# Antibody Fv substitutions against a MerR-type HTH protein

The target is an HTH merR-type domain-containing protein from a candidate division KSB1 bacterium.

Target sequence (residues cited without a prefix): MEKVYLTVNEASKKTSVSVHTLRYWEKVFDGILVPLRTKGNQRRYSPKDIEIIFSIKKLLKDDLYSTAGAKKILKKEK

Starting Fv (heavy chain H: and light chain L:, each numbered sequentially): VH: QVQLQQSGPELVRPGASVKMSCKASGYTDKFDEIHWVKQRPGQALEWIGMIQRLFGEVTLNQKFRGKATLNVDKSSNTAYMQLSSLTSEDSAVYYCARKDDDVYYWGQGTTLTVSS VL: DIQMTQSPASLSASVGETVTITCRASENIDDDLTWYQQKQGKSPQLLVYNTDTLFEGVPSRFSGSGSGTQFSLKINSLQPEDFGGYFCQHDRYTRRTFGGGTKLEVK

The two are predicted to dock like this:
């Protein structure tokens, strides 16, 4: 059975982004990084969400954008 | 309502170190950034760096590498900046600012005078 | 680093006049420009962010405009409390830089 959605711990391991940072990016990149919530209010990350996390990571760590700059780039990419 | 209170003015001699504080008053469990800025009289503001309050990740302006050290104490909601090997060029007002979304909220500033 | 060039460095005006302050970035910063007011001996106070969005509580006589590399702050019908310092800041990249400032003085 292929796993489609990841927990926050699984997403953290896959992306090498800490759980705290993922929660922070969810707030900062609202409307862009929007993982599903279970009935118990637990986060579930789709393959698209993982791609978004990698994009955020590249913009902030490699390209040295601020969160404000990165947010505008991601919003323009539709 | 969160306010930033910075530590009082400092008068120090060259070669010393100083540690300034920036305390968020009131309860805050928010993910935010604390930025530090230097302002010498008659000069533009200069960004020193920032620290992620909850997890302590630091991003520092390369110009201040070795000069400034940023820390946070989550239990007291206080950010600290230490400046080392002080010279007269370090005499300035130092601000902390809390960034929440696209908005900055500024502390009152700490005046540092480095005098022989 | 992005250089922020602000003009004029000083400006004299009377109550009731309209003034414009400009800020130029050395490279494209889209609309990631912030304006501050700073009274002597006081901390910066946010006026405008994202080029043209007024901060809560800022009077509507303040307005920002521009994009890319050229930006302006306009103050309509100056009031006595508007005299003081003004500067811009980009928020595009991690290392922020600031304009040199404009002193707005009463004539």
């Amino acid at each position: 059975m292929e796993k489609v959605y990841l927990t926050v711990n699984e997403a953290s391991k896959k992306t090498s982004v800490s759980v705290h940072t993922l929660r922070y990016w969810e707030k900062v990149f609202d409307g862009i990084l929007v993982p599903l919530r279970t009935k118990g209010n637990q986060r579930r990350y789709s393959p698209k969400d993982i791609e978004i996390i990698f994009s955020i990571k590249k913009l902030l760590k490699d390209d040295l954008y601020s969160t404000a700059g990165a947010k505008k780039i991601l919003k323009k990419e539709k | 309502q969160v306010q930033l209170q910075q530590s009082g003015p400092e008068l120090v001699r060259p070669g010393a170190s100083v540690k300034m504080s920036c305390k968020a008053s009131g309860y805050t469990d928010k993910f935010d950034e604390i930025h530090w800025v230097k302002q010498r009289p008659g000069q533009a503001l200069e960004w020193i760096g920032m620290i992620q309050r909850l997890f302590g990740e630091v991003t520092l302006n390369q110009k201040f590498r070795g000069k400034a050290t940023l820390n946070v104490d989550k239990s007291s909601n206080t950010a600290y900046m230490q400046l080392s090997s002080l010279t007269s060029e370090d005499s300035a007002v130092y601000y902390c600012a809390r960034k929440d979304d696209d908005v900055y909220y500024w502390g009152q500033g700490t005046t540092l005078t480095v005098s022989s | 680093d992005i250089q922020m060039t602000q003009s004029p460095a000083s400006l004299s005006a009377s109550v009731g006049e309209t003034v414009t302050i400009t800020c130029r970035a050395s490279e494209n910063i889209d609309d990631d420009l912030t304006w501050y007011q700073q009274k002597q001996g006081k901390s910066p106070q946010l006026l405008v962010y994202n080029t043209d969005t007024l901060f809560e509580g800022v009077p509507s006589r303040f307005s920002g405009s521009g994009s890319g590399t050229q930006f302006s702050l306009k103050i309509n019908s100056l009031q006595p409390e508007d005299f003081g310092g003004y500067f811009c800041q980009h928020d595009r990249y991690t290392r922020r830089t600031f304009g040199g400032g404009t002193k707005l003085e009463v004539k």

All structures and effects on binding are presumably reasonable estimates from computational prediction, and none has been measured.

## Charged residues of the loops

The first design is H:p.Asp100Glu/L:p.Asp32Glu/L:p.Arg92Thr. H:Asp100 has no stable target contact, L:Asp32 forms a salt bridge with Lys72, and L:Arg92 lies against Tyr65 while hydrogen-bonding through its backbone to Ser66. Introduced into the starting Fv, the initial template, these substitutions produce a large loss in predicted binding. The complex cannot be modelled reliably, and no single substitution can be blamed.

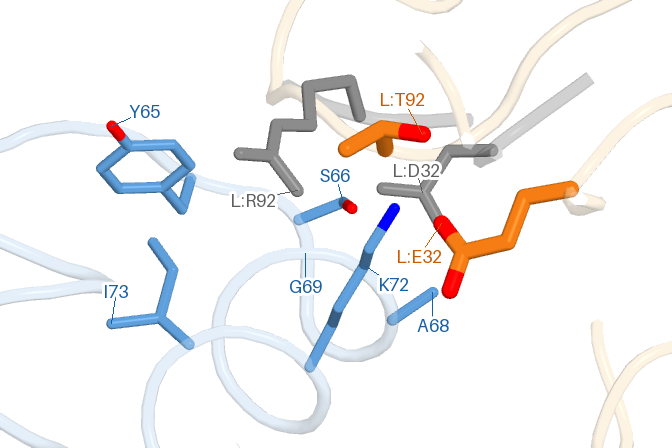
L:p.Arg92Thr and L:p.Asp32Glu near Tyr65, Ser66 and Lys72, with old side chains in gray, new ones in orange and target residues in blue. The close-ups each come from a single predicted structure, whose polar contacts are dashed; only those that persist from model to model count as bonds in the text.

L:p.Asp30Leu replaces a CDR-L1 aspartate that pairs with Lys76. For this variant, the predicted affinity declines steeply. No dependable binding geometry emerges. Leucine is similar in size but uncharged, which suggests that the salt bridge helps position the loop.

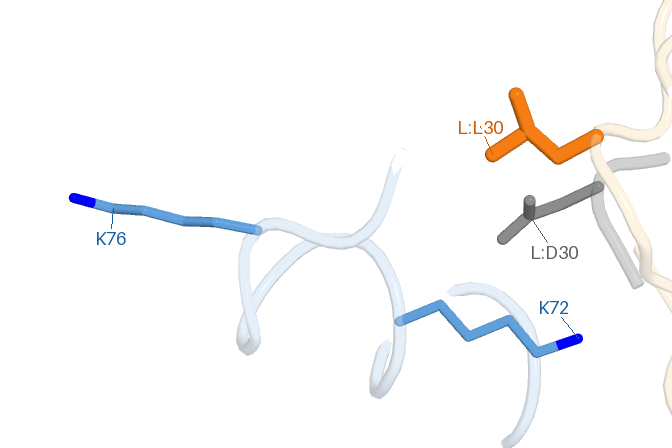
L:p.Asp30Leu beside Lys72 and Lys76.

H:p.Asp101Glu/L:p.Asp30Gln/L:p.Arg96Glu alters the same Lys76 partner, along with H:Asp101, which grazes Lys71, and L:Arg96, which grazes Ser66. The variant is predicted to be strongly affinity-lowering. Its placement on the target is uncertain. Losing the charge at L:30 may again contribute, but its effect cannot be separated from the others.

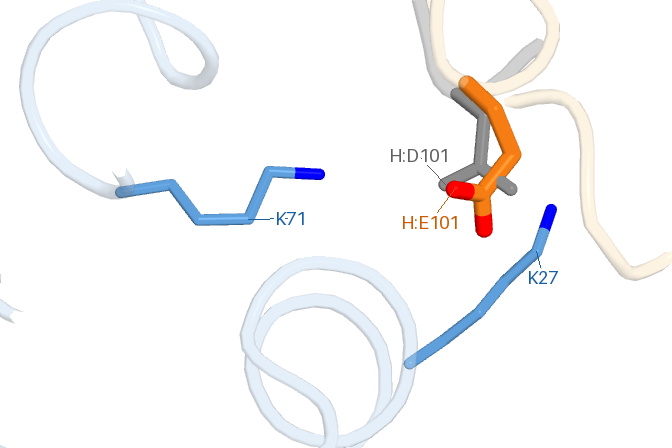
H:p.Asp101Glu near Lys27 and Lys71, with the variant superposed on the template's pose.

L:p.Asp31Thr changes an aspartate that rests against Lys72 and forms a salt bridge with it. With this substitution, the modelled hold on the target tightens, and the design becomes the template. L:Thr31 only brushes Lys72, while L:Asp30 now lies against that lysine. With L:Asp32 already supplying a counter-charge, the bridge from L:31 may be redundant, although the contacts do not clearly explain the gain.

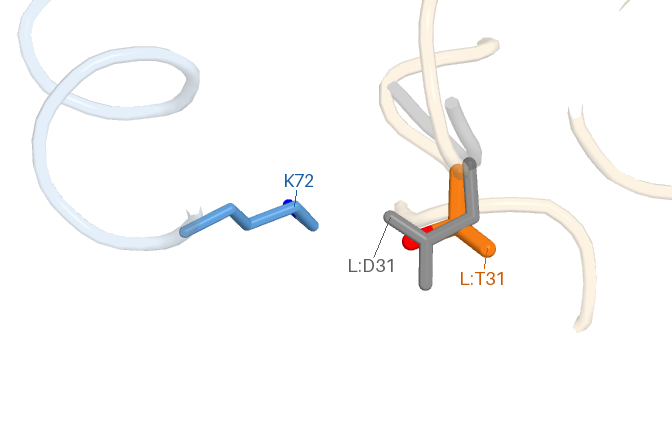
L:p.Asp31Thr beside Lys72.

## Contacts around Tyr24 and Tyr65

H:p.Phe31Arg replaces a CDR-H1 ring that sits against Tyr24. Predicted binding goes down. H:Arg31 contacts Lys27 instead, and L:Arg92 gains contact with Ile73. Trading an aromatic contact for a positive charge beside a lysine is the likely cost.

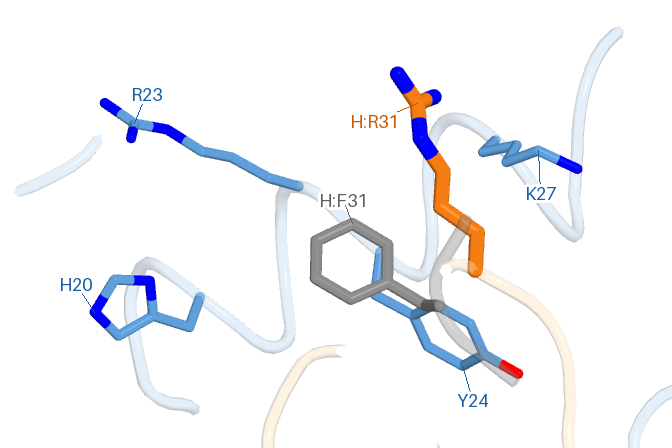
H:p.Phe31Arg near His20, Arg23, Tyr24 and Lys27.

H:p.Phe55Tyr/L:p.Tyr93Phe adds a hydroxyl to the ring touching His20 and removes one from the ring touching Tyr65. Introduced into the template, the pair produces no net change in predicted binding and is not retained. Both rings keep their partners, and L:Arg92 reaches Ile73. Neither hydroxyl appears to matter much.

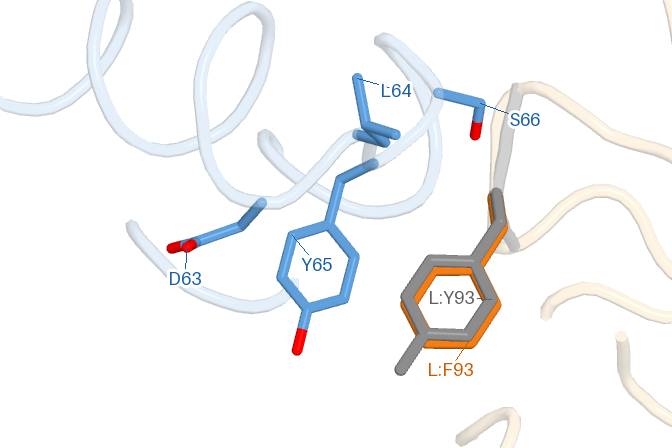
L:p.Tyr93Phe beside the target segment from Asp63 to Ser66.

L:p.Arg92Tyr places a ring at the CDR-L3 position that contacts Tyr65 and bonds to Ser66. For this variant, the computed affinity declines sharply. The prediction gives no trustworthy arrangement of the complex. A rigid ring may fit these particular surroundings less well than flexible arginine.

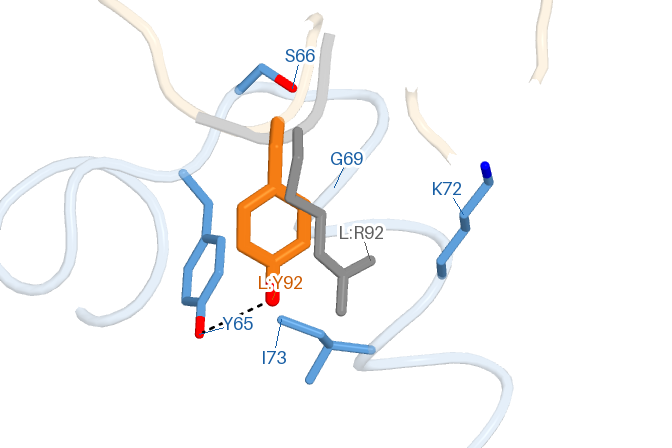
L:p.Arg92Tyr near Tyr65, Ser66, Gly69, Lys72 and Ile73.

L:p.Arg92Phe replaces the same arginine with a ring lacking the hydroxyl. This variant is predicted to be strongly affinity-lowering. The binding geometry is again unresolved, so the hydroxyl alone does not account for the tyrosine result. In this template, neither ring can stand in for arginine.

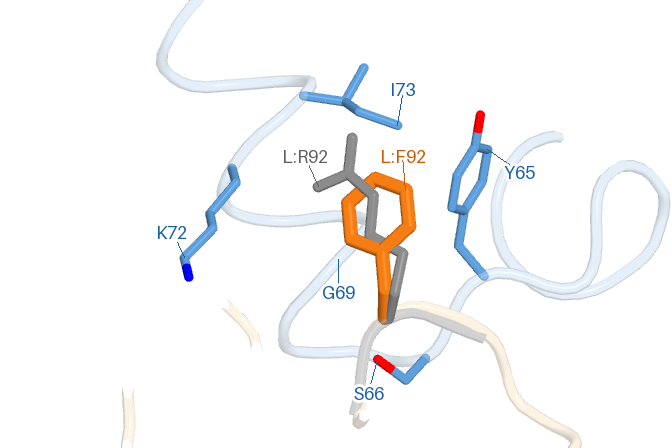
L:p.Arg92Phe near Tyr65, Ser66, Gly69, Lys72 and Ile73.

## The light chain along Leu64 to Lys76

L:p.Asp32Leu/L:p.Tyr93Leu replaces an aspartate that touches Ala68 and pairs with Lys72, and the tyrosine against Tyr65. With these substitutions, the predicted hold is essentially unchanged, and the template stays. Both leucines preserve the nonpolar contacts. The salt bridge disappears, and L:Thr31 takes over from L:Asn50 in hydrogen-bonding to Lys72. Neither the charge at L:32 nor the ring at L:93 seems essential.

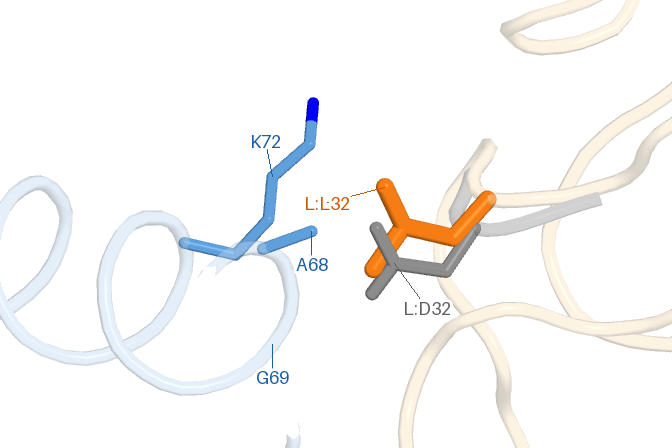
L:p.Asp32Leu beside Ala68, Gly69 and Lys72.

L:p.Asp32Ser/L:p.Arg92Phe/L:p.Thr94Ile alters the aspartate at Ala68 and Lys72, the arginine at Tyr65 and Ser66, and a threonine that hydrogen-bonds to the backbone of Leu64 and Tyr65. Predicted binding goes up, and this design becomes the template. L:Phe92 spreads over Tyr65, Gly69 and Ile73 while keeping the Ser66 bonds. L:Ile94 retains the backbone bond to Leu64 and adds nonpolar contact with it. L:Ser32 only skims Lys72, and H:Glu33 gains a hydrogen bond to Tyr24.

Because L:p.Arg92Phe alone is strongly unfavorable in the prediction, the gain belongs to the combination. The smaller serine may leave room for the ring, or isoleucine may steady the loop.

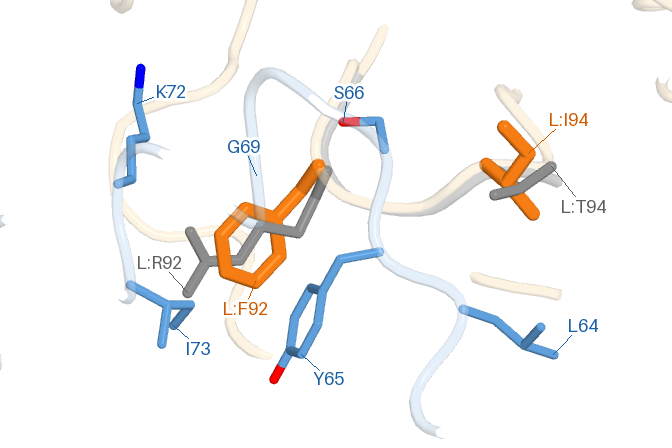
L:p.Arg92Phe and L:p.Thr94Ile near Leu64, Tyr65, Ser66, Gly69 and Ile73.

L:p.Arg96Asn shortens a side chain in marginal contact with Ser66. Introduced into the template, it produces no net change in computed binding and is dropped. L:Asn96 has no lasting target contact, while H:Phe55 reaches Tyr24 and H:Asp101 pairs with Lys71. The position appears peripheral.

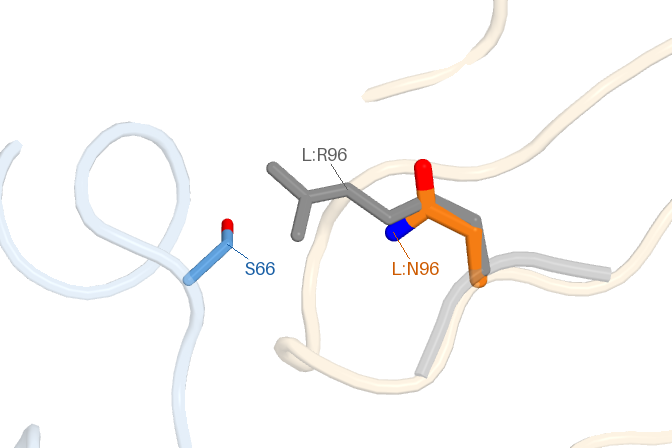
L:p.Arg96Asn near Ser66.

L:p.Asp30Trp/L:p.Tyr93Phe changes the aspartate that touches Lys72 and pairs with Lys76, together with the ring against Tyr65. For this variant, the predicted affinity declines. L:Trp30 covers Lys72, Ile73 and Lys76, and L:Phe93 stays on Tyr65. Since L:p.Tyr93Phe was part of a neutral pair earlier, the likelier cause is that tryptophan's broader contact does not repay the lost salt bridge.

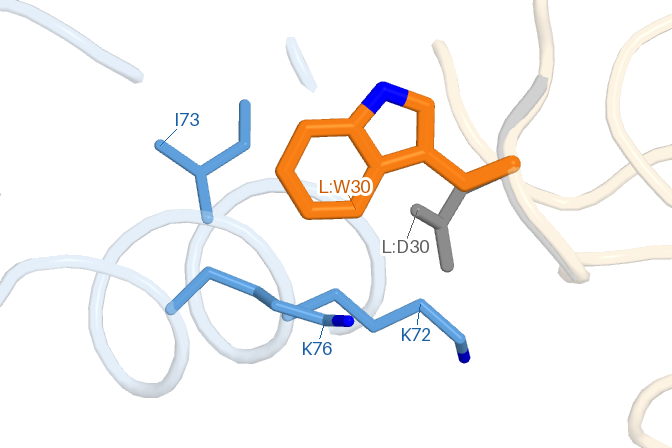
L:p.Asp30Trp beside Lys72, Ile73 and Lys76.

L:p.Asn50Leu/L:p.Phe92Asn replaces a CDR-L2 hydrogen-bond partner of Lys72 and the ring covering Tyr65, Gly69 and Ile73. The variant is predicted to be strongly affinity-lowering. L:Asn92 keeps the backbone bonds to Ser66 but none of the ring's contacts. L:Leu50 hardly reaches Lys72, which bonds to L:Thr31 instead. A similar exchange of Lys72 partners was tolerated with L:p.Asp32Leu/L:p.Tyr93Leu, so the missing ring is the stronger suspect, though it is not isolated here.

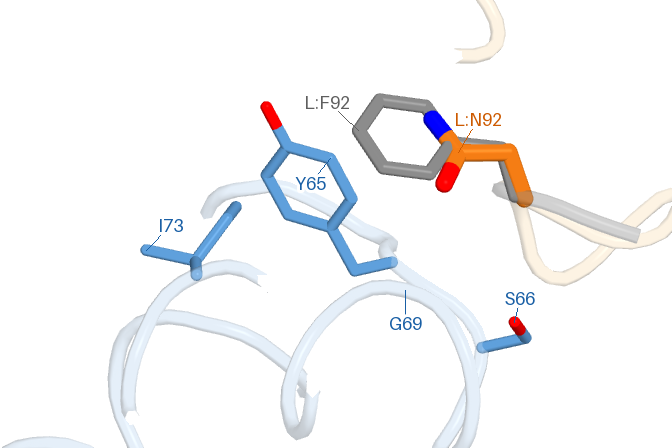
L:p.Phe92Asn near Tyr65, Ser66, Gly69 and Ile73.

L:p.Thr31Asp restores the starting residue where threonine just brushes Lys72. With it, the modelled hold is about unchanged, and the template keeps threonine. The salt bridge to Lys72 returns and H:Asp29 pairs with Lys27, but L:Asp30 loses contact with Lys72. The earlier preference for threonine apparently depends on context, perhaps on having an aspartate at L:32.

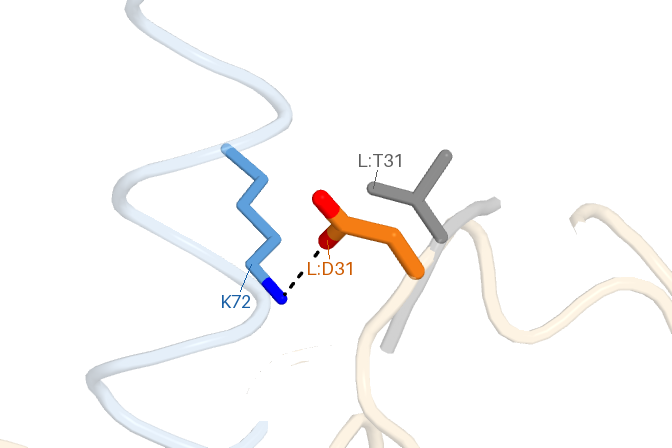
L:p.Thr31Asp beside Lys72.

L:p.Asp30Gly/L:p.Asn50Arg replaces the aspartate at Lys72 and Lys76 and the asparagine bonded to Lys72. Predicted binding goes down sharply. The Fv has no well-defined position on the target. Removing an acid and adding a base near these lysines probably worsens the charge match, although the two effects are not separated.

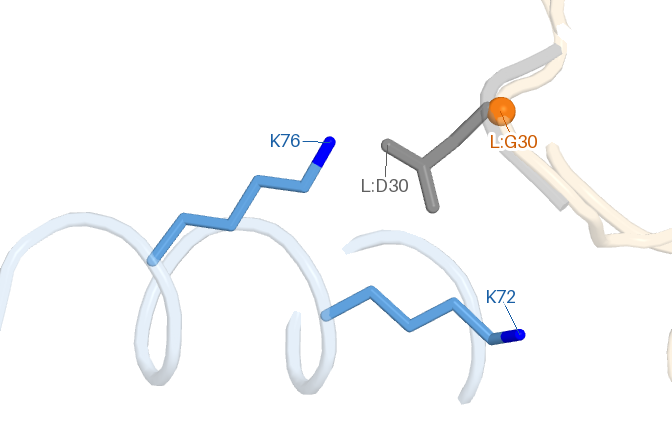
L:p.Asp30Gly near Lys72 and Lys76.

## The Ser66 loop and the His20–Tyr24 helix

H:p.Phe31Leu/L:p.Asp91Phe/L:p.Tyr93Ala changes the ring against Tyr24 and Lys27, an aspartate whose backbone bonds to Ser66, and the ring against Tyr65. Introduced into the template, the set produces a large loss in predicted binding. No reliable complex is obtained. Shrinking the two aromatic side chains could cost contact, and bulk at L:91 could distort CDR-L3.

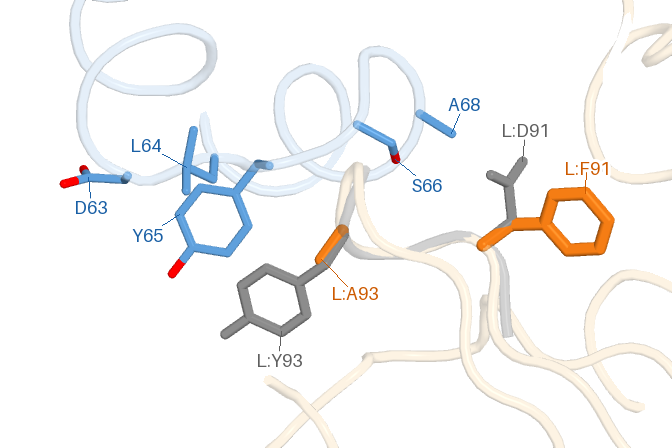
L:p.Asp91Phe and L:p.Tyr93Ala near Asp63 to Ser66 and Ala68.

L:p.Asp91Tyr/L:p.Tyr93Ile changes the same light-chain partners of Ser66 and Tyr65. For this variant, the computed affinity declines steeply, and no settled binding mode is found. Leucine was tolerated at L:93, so the ring at L:91, a feature shared with the preceding design, is the more probable cause. Branched isoleucine may also contribute.

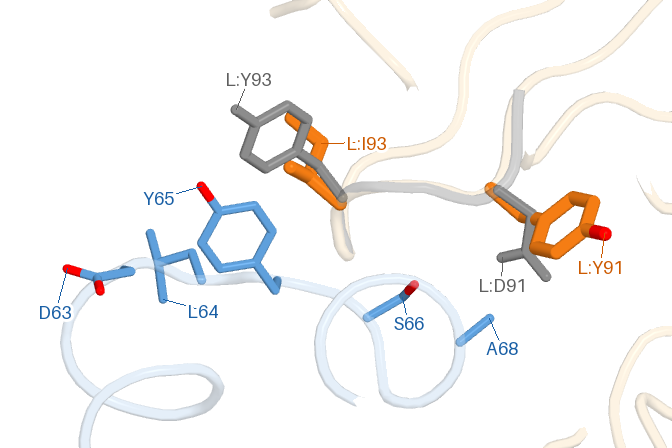
L:p.Asp91Tyr and L:p.Tyr93Ile near Asp63 to Ser66 and Ala68.

H:p.Phe55Leu/L:p.Thr31Asp replaces the CDR-H2 ring against His20 and the threonine at the edge of Lys72. The variant is predicted to be affinity-enhancing and becomes the template. H:Leu55 contacts both His20 and Tyr24, and L:Asp31 forms its salt bridge with Lys72. H:Glu33 loses its bond to Tyr24, and L:Asp30 its contact with Lys72. Because L:p.Thr31Asp alone is neutral in the same template, the gain probably comes from leucine, which may fit between the target's rings better than phenylalanine.

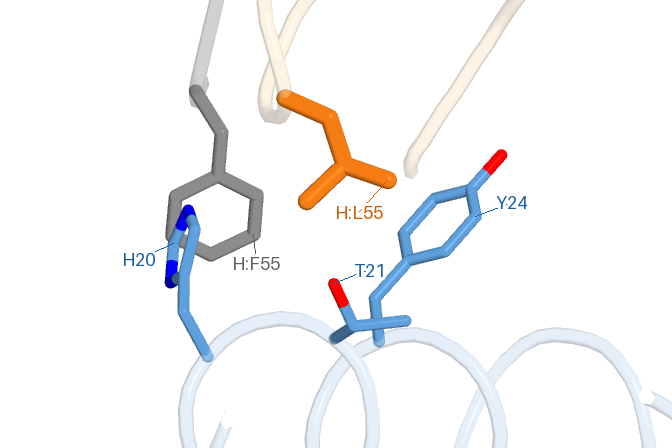
H:p.Phe55Leu beside His20, Thr21 and Tyr24.

## The resulting interface

This last template is the best design overall. It carries H:p.Phe55Leu/L:p.Asp32Ser/L:p.Arg92Phe/L:p.Thr94Ile, with L:31 back at aspartate. Its interface is modelled with confidence, and its predicted binding is far better than that of the starting Fv.

Final Fv: VH: QVQLQQSGPELVRPGASVKMSCKASGYTDKFDEIHWVKQRPGQALEWIGMIQRLLGEVTLNQKFRGKATLNVDKSSNTAYMQLSSLTSEDSAVYYCARKDDDVYYWGQGTTLTVSS VL: DIQMTQSPASLSASVGETVTITCRASENIDDSLTWYQQKQGKSPQLLVYNTDTLFEGVPSRFSGSGSGTQFSLKINSLQPEDFGGYFCQHDFYIRRTFGGGTKLEVK

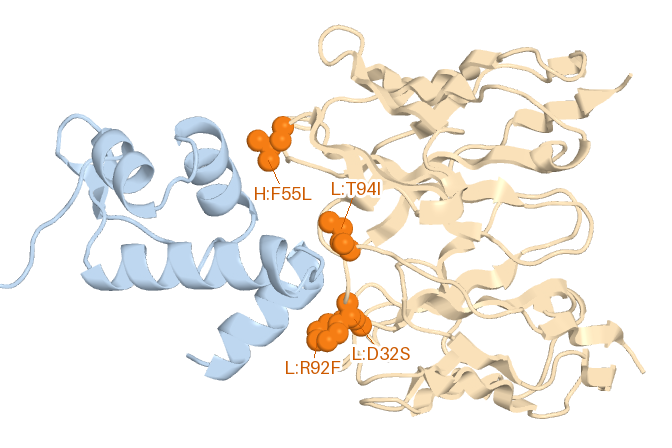
The whole final complex, with the target in pale blue, the Fv in pale orange and the side chains that differ from the start as orange spheres.

## What the target favors

The predictions favor a CDR-L3 that binds the target's Leu64–Ser66 loop through backbone hydrogen bonds from L:91, L:92 and L:94, surrounded by nonpolar contact. Phenylalanine at L:92 covers Tyr65, Gly69 and Ile73, but is favored only in the design that also brings L:Ser32 and L:Ile94. At L:93, tyrosine, phenylalanine and leucine all appear acceptable against Tyr65.

The target's lysines favor acidic or polar partners. L:Asp30 pairs with Lys76, and every design replacing it has weaker predicted binding. Lys72 is shared by L:Asp31, L:Ser32 and L:Asn50 and is more forgiving, as extra acids there do not necessarily help. On the heavy chain, the predictions favor H:Phe31 and H:Leu55 against the His20–Lys27 helix. H:Gln52 on Tyr24 and the H:Glu57 salt bridge to Lys61 persist but are untested.

The predictions argue against removing the charge at L:30 or placing arginine near the lysines at H:31. With less certainty, since these come only in combinations, they also disfavor arginine at L:50, an aromatic ring at L:91 and a small polar side chain at L:92.